# Nanobody substitutions against an mRNA interferase

The target is an mRNA interferase, a type of enzyme that cleaves messenger RNA; the sequence shown may be a single domain. The nanobody's site spans several strands and neighbouring loops, where hydrophobic side chains lie among basic ones.

Target sequence: MKRGEVWLTQLDPTIGSEIQKTRPTLIVSPDQLNGILPLVTIVPLTSGSRRARFHVPVHFAGKDGYIVVEQMRSLDKRRLVRRLGVIDSDELSHTFDALKLYFAP

Starting nanobody: EVQLVESGGGLVQPGGSLTLSCAASGSTDVILYMAWYRQAPGKKRELVAGITYKGSTNYADSVKGRFTISRDNAKNSVYLQMNSLRAEDTAVYYCAVVYFDITGIAHWGQGTLVTVSS

Here is the predicted structure of the unmutated complex.
Amino acid sequence: MKRGEVWLTQLDPTIGSEIQKTRPTLIVSPDQLNGILPLVTIVPLTSGSRRARFHVPVHFAGKDGYIVVEQMRSLDKRRLVRRLGVIDSDELSHTFDALKLYFAP
Amino acid sequence: EVQLVESGGGLVQPGGSLTLSCAASGSTDVILYMAWYRQAPGKKRELVAGITYKGSTNYADSVKGRFTISRDNAKNSVYLQMNSLRAEDTAVYYCAVVYFDITGIAHWGQGTLVTVSS
């Protein structure tokens, strides 16, 4: 599990079947911590319409979508079900720019 | 209204082969992951095999080397080639798909029975 990877991730509070109620999410936590802690920090991807200026455009799985930074969560690694791929380095950089903007005083 | 149509189940002798297929319809969204699960009487439903939109595969240890998953993106279909079947492979086999859509809900087929009997 490394920063920049997209995983099918179980976000529902009730843990059910391995695949049930999963969404694609981007790992944004640093790899130094990803290798040590039982938690990772993720932001979800959506194919829906852009709802805020800080949503980051992404092209993933042949489809245009957005990285939804305000829905950032820290969650148990066991919720990461399947690795789907890696986003482009530019898209990852834009994600960090959006996070900085979102949290700026 | 996503629909999954499973086929290929049946009765087969130990050592035999079957091919399961599942076709997904009712959505134009990208299918990120397709999988086969199975459930034997009195047992929990377990993953058998899965395949991502890029063709990366995963298998249960109990079926590695005997089963092969594949997908046809043009037909939104997933296949399970089952070789060297054993009695412990007897189960109802379920197709499951996960779309990119924000709903994130896995969709399941009705199941197809595979019976391996001498």

Every structure and every verdict on binding here comes from computation, not experiment. Residues are numbered sequentially along each chain, without an antibody scheme.

In the starting model, CDR1 and CDR2 cover target Lys63, Arg82 and Leu84, CDR3 reaches from target Ile19 to Phe60, and framework residues also touch target Ile19. Each step is compared with the parent, the best design up to that point.

## Step 1: Phe100Trp

Binder Phe100, in CDR3, rests against target Pro24, Leu45, Thr46, Ser47, Phe60 and Lys63. Replacing it with tryptophan is expected to help, and the variant becomes the parent. Trp100 keeps all those neighbours and adds target Gly65, which suggests that the larger ring fills the available space more completely.

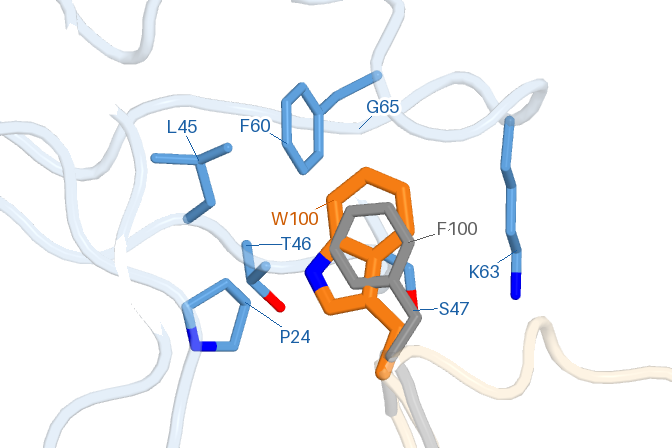
Phe100Trp, with the old side chain in gray, the new one in orange and target residues, including Pro24, Leu45, Phe60 and Gly65, in blue. Throughout, dashed lines are the polar contacts of just the one model drawn; the discussion ignores those that don't recur across predictions.

## Step 2: Thr52Asp + Asp101Ser

Binder Thr52, in CDR2, lies against target Leu84, while Asp101 in CDR3 only grazes target Ser47. The pair is expected to hurt badly and is dropped. The model gives no reliable placement for the variant. A charge beside a leucine is a plausible problem, but this step cannot separate the two substitutions.

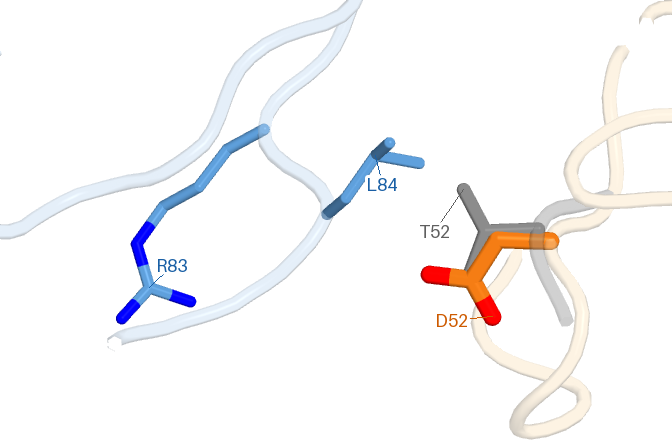
Thr52Asp with target Arg83 and Leu84.

## Step 3: Asp29Ser + Gly104Ser

Asp29 in CDR1 forms a salt bridge with target Lys63, and Gly104 in CDR3 shares a main-chain hydrogen bond with target Thr22. Putting serine at both positions is expected to hurt, so the parent stays. Ser29 makes a hydrogen bond to Lys63 in place of the charge pair, and Ser104 touches target Arg23 without the Thr22 bond. Either loss could account for the result.

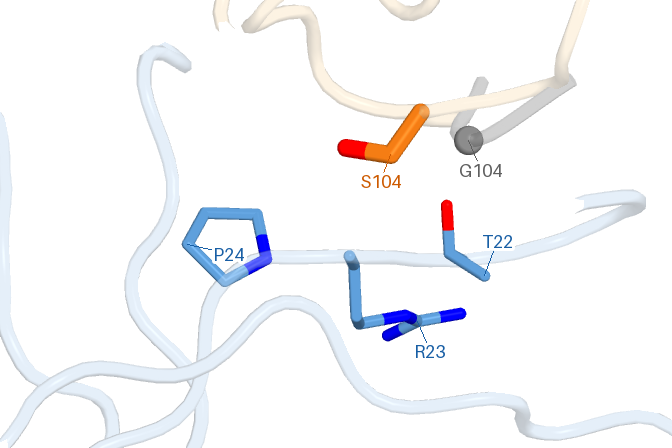
Gly104Ser beside target Thr22, Arg23 and Pro24.

## Step 4: Tyr53Arg

In the parent, Tyr53 of CDR2 leans on target Ala61. Arginine here is expected to hurt severely and is not kept. No dependable complex emerges, so its contacts are unknown. A flexible, positively charged chain is probably a poor substitute for an aromatic ring on this nonpolar patch.

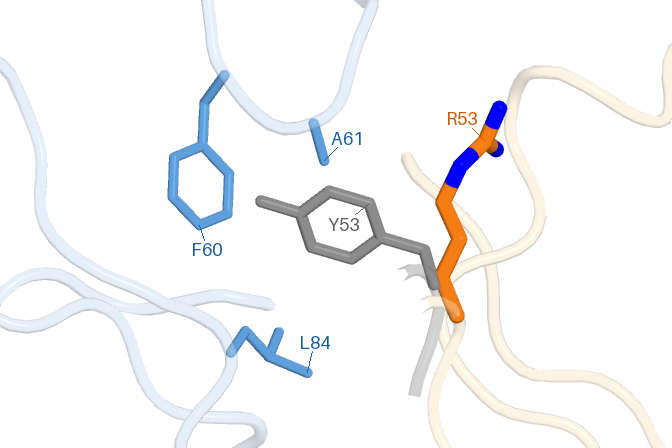
Tyr53Arg with target Phe60, Ala61 and Leu84.

## Step 5: Leu32Tyr + Ile105Val

Leu32 in CDR1 sits against target Pro24 and Leu84; Ile105 in CDR3 brushes target Gln20 and Lys21. Together the substitutions are expected to hurt greatly, leaving the parent in place. The variant's position on the target is uncertain. Tyrosine may be too bulky for the leucine's space, although a cost from the valine cannot be excluded.

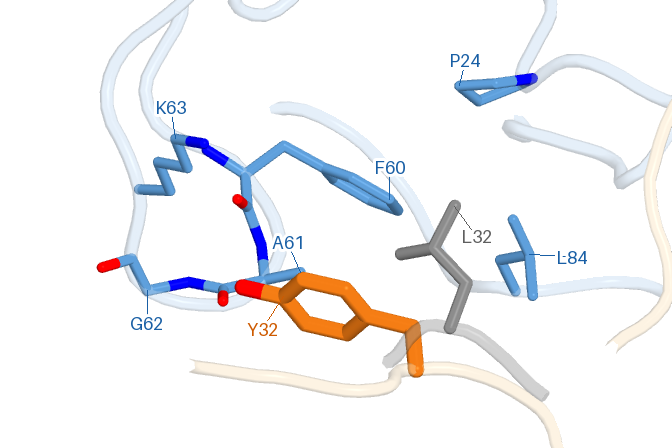
Leu32Tyr, overlaid on the parent's pose, with target Pro24, Phe60, Lys63 and Leu84 among its surroundings.

## Step 6: Gly104Ala

This substitution adds just a methyl group to binder Gly104, whose backbone bonds to that of target Thr22. It is expected to hurt, and glycine stays. Ala104 bonds to the backbone of target Lys21 instead, and binder Asp101 gains a salt bridge with target Lys63. Even a small side chain seems to shift the backbone pairing, at a cost the new bridge does not repay.

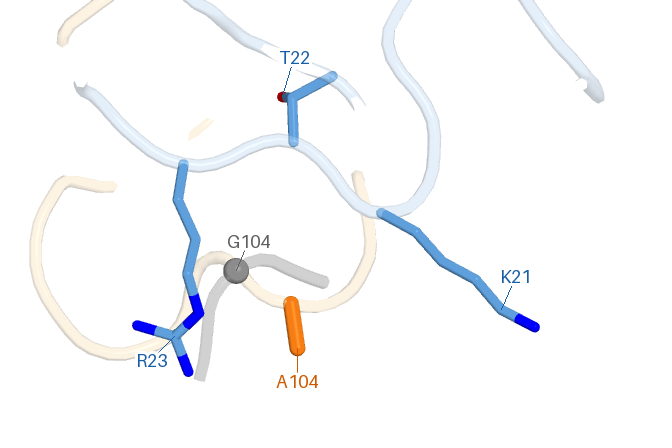
Gly104Ala alongside target Lys21, Thr22 and Arg23.

## Step 7: Asn58Glu

Asn58 in CDR2 touches target Arg82 and forms a hydrogen bond with it. The change to glutamate is expected to help and joins Trp100 in the parent. Glu58 stays against Arg82, now in a salt bridge, while binder Trp108 picks up contact with target Ser17. Giving the arginine an oppositely charged partner is the likely benefit.

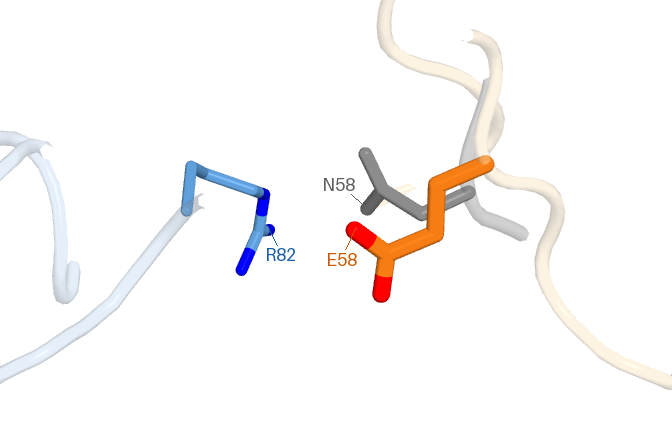
Asn58Glu next to target Arg82.

## Step 8: Gly104Asn

Asparagine replaces binder Gly104, the backbone partner of target Thr22. This is expected to hurt heavily, and the parent is unchanged. Asn104 only skims target Lys21 and Thr22. Binder Trp100 loses its backbone hydrogen bond to target Ser47, binder Ala106 loses its bond to target Gln20, and binder Tyr37 leaves target Ile19. The side chain appears to push a whole stretch of CDR3 out of position.

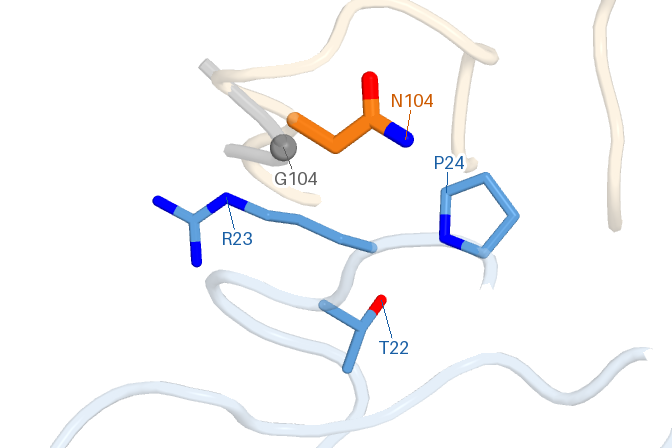
Gly104Asn with target Thr22, Arg23 and Pro24.

## Step 9: Thr52Gln + Ala96Met

Binder Thr52 contacts target Leu84, and Ala96, at the base of CDR3, is just within reach of target Ile19. Lengthening both side chains is expected to hurt badly, so neither change is kept. The model cannot place this variant with confidence. Crowding at either position is possible, but there are no trustworthy contacts to show it.

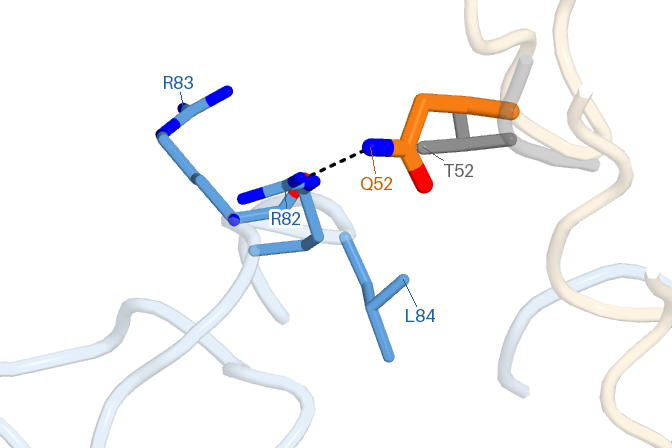
Thr52Gln near target Arg82, Arg83 and Leu84.

## Step 10: Thr103Ser

Thr103 in CDR3 makes only glancing contact with target Lys21 and Arg23. Serine is expected to hurt and is set aside. Ser103 still grazes Arg23, but backbone hydrogen bonds from binder Trp100 to target Ser47 and from binder Ile102 to target Arg23 disappear. Meanwhile, binder Asp101 engages target Ser47 and Lys63. Threonine's branched side chain may matter mainly for holding the loop in shape.

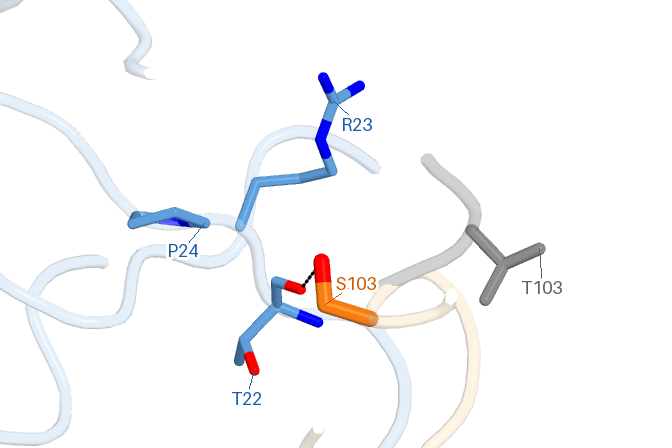
Thr103Ser with target Thr22, Arg23 and Pro24, the parent overlaid on the variant's pose.

## Step 11: Tyr53Phe

Binder Tyr53 now lies against target Ala61 and Gly62, and phenylalanine removes only its hydroxyl. The substitution is expected to help and is carried forward. Phe53 contacts target Phe60, Ala61 and Leu84, and binder Val30 also reaches Ala61. Without a polar tip to accommodate, the ring probably settles more closely into the hydrophobic patch.

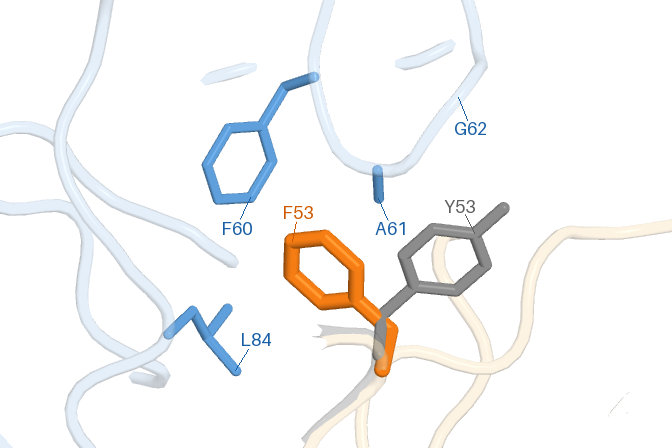
Tyr53Phe among target Phe60, Ala61, Gly62 and Leu84.

## Step 12: Val30Pro + Glu58Asp

Val30 in CDR1 touches target Ala61 and Lys63, while binder Glu58 holds the salt bridge to target Arg82. This combination is expected to help, and both substitutions enter the parent. Pro30 and Asp58 keep the same partners, salt bridge included, so the contacts do not explain the gain. Proline may stiffen CDR1, or the shorter acid may give up less freedom on binding; neither is tested alone.

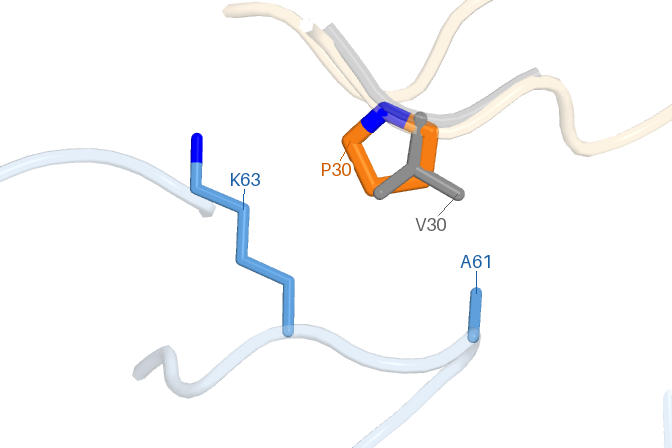
Val30Pro with target Ala61 and Lys63.

## Step 13: Gly104Asp

Binder Gly104, still paired with the backbone of target Thr22, becomes aspartate. The change is expected to hurt severely and is discarded. Asp104 hardly reaches target Lys21 and Arg23 and forms no salt bridge with either. The hydrogen bonds from binder Trp100 to target Ser47 and binder Ala106 to target Gln20 are lost. Close backbone approach seems to matter more here than complementary charge.

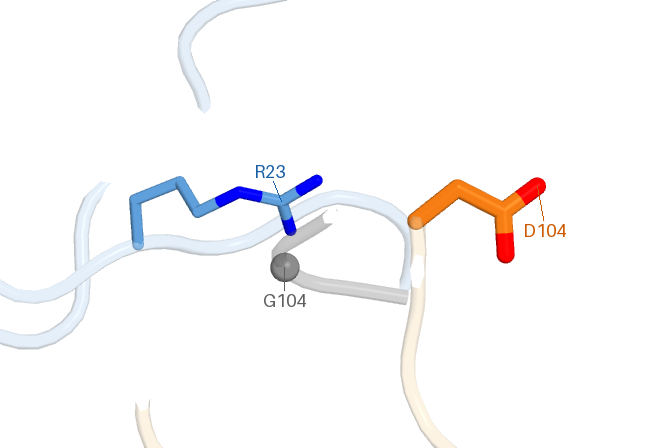
Gly104Asp with target Arg23, the parent overlaid on the variant's pose.

## Step 14: Ile105Glu

Binder Ile105 lightly touches target Gln20 and Lys21. Glutamate is expected to make little difference, and the parent keeps isoleucine. Glu105 lies along Lys21 and forms a salt bridge with it. The attraction may be offset by the cost of drawing both charges out of water.

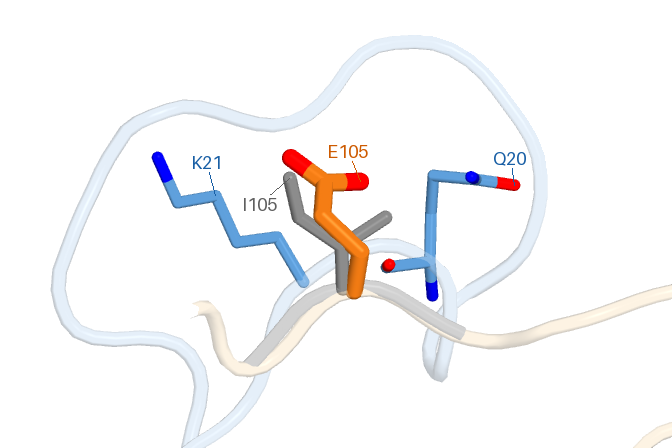
Ile105Glu beside target Gln20 and Lys21.

## Step 15: Leu32Val + Asp58Pro

Binder Leu32 spans target Pro24 and Leu84, and binder Asp58 pairs its charge with target Arg82. The two substitutions are expected to hurt greatly, so the parent stands. Val32 reaches Leu84 but not Pro24, and Pro58 touches Arg82 without a salt bridge. Both losses may contribute, and proline could also distort the local backbone.

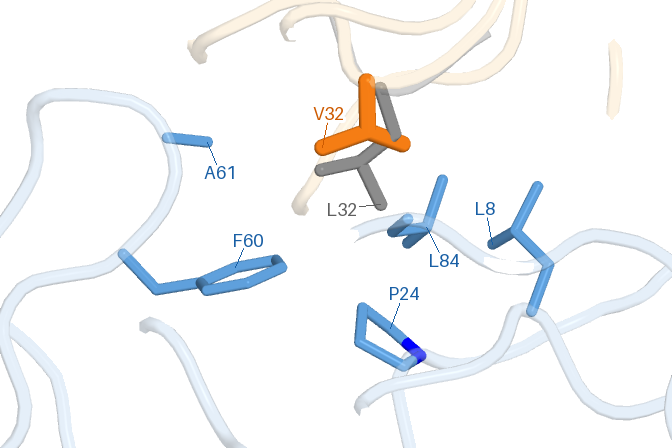
Leu32Val with target Leu8, Pro24, Phe60, Ala61 and Leu84.

## Step 16: Thr52Asp

Aspartate replaces binder Thr52, the neighbour of target Leu84, this time with no accompanying change. It is expected to hurt badly and is not adopted. Asp52 forms a salt bridge with target Arg82, binder Ser56 gains hydrogen bonds to that arginine, and binder Arg45 pairs with target Glu18. However, binder positions 32 and 52 both lose target Leu84, binder Pro30 leaves target Ala61, and binder Tyr33 loses its hydrogen bond to Arg82. The charge appears to rearrange the interface, trading hydrophobic packing for polar contacts of less value.

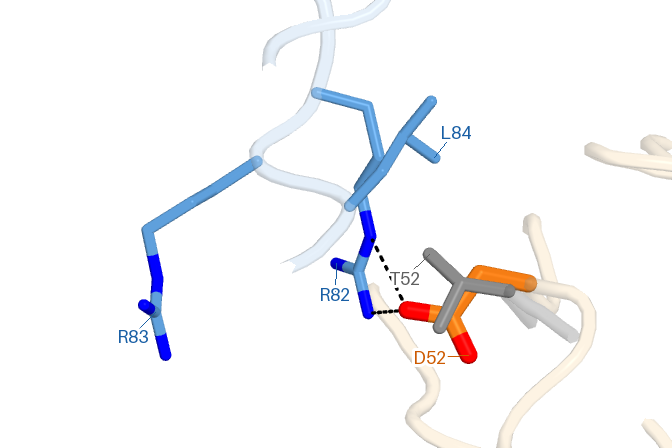
Thr52Asp with target Arg82, Arg83 and Leu84.

## Val30Pro + Tyr53Phe + Asn58Asp + Phe100Trp

The best design overall is the variant from step 12. Relative to the start, its substitutions together are expected to help greatly, and its interface is modelled with confidence.

Final nanobody: EVQLVESGGGLVQPGGSLTLSCAASGSTDPILYMAWYRQAPGKKRELVAGITFKGSTDYADSVKGRFTISRDNAKNSVYLQMNSLRAEDTAVYYCAVVYWDITGIAHWGQGTLVTVSS

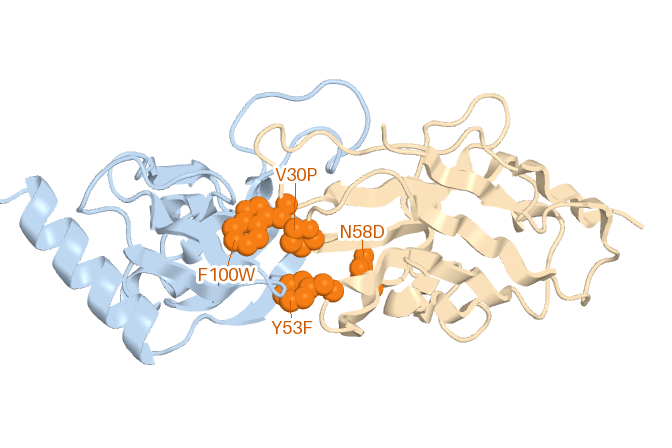
The whole complex, with the target in pale blue, the binder in pale orange and the side chains of Pro30, Phe53, Asp58 and Trp100 as orange spheres.

## What this target wants from a binder

The predictions favor well-fitted nonpolar side chains across the hydrophobic surface. Tryptophan suits binder position 100, among target Pro24, Leu45 and Phe60, and phenylalanine suits position 53, against target Phe60, Ala61 and Leu84. Binder Leu32 and a small, uncharged Thr52 complete the packing on Leu84, though position 32 is only varied in pairs. Binder Tyr33, Tyr37, Val98, Ala106 and Trp108 surround target Ile19, but no step tests them.

Along target Gln20 to Arg23, the models favor hydrogen bonds from the CDR3 backbone, with glycine at binder position 104 and threonine at 103. They also favor an acid at binder position 58, facing target Arg82. The best design retains binder Asp29 opposite target Lys63, with Pro30 beside it.

The changes to avoid, on these predictions, are a side chain at binder position 104, an acid at 52 and arginine at 53. An added salt bridge is not enough in itself: it brings no predicted gain at binder position 105, and it does not appear to make up for lost packing or backbone pairing.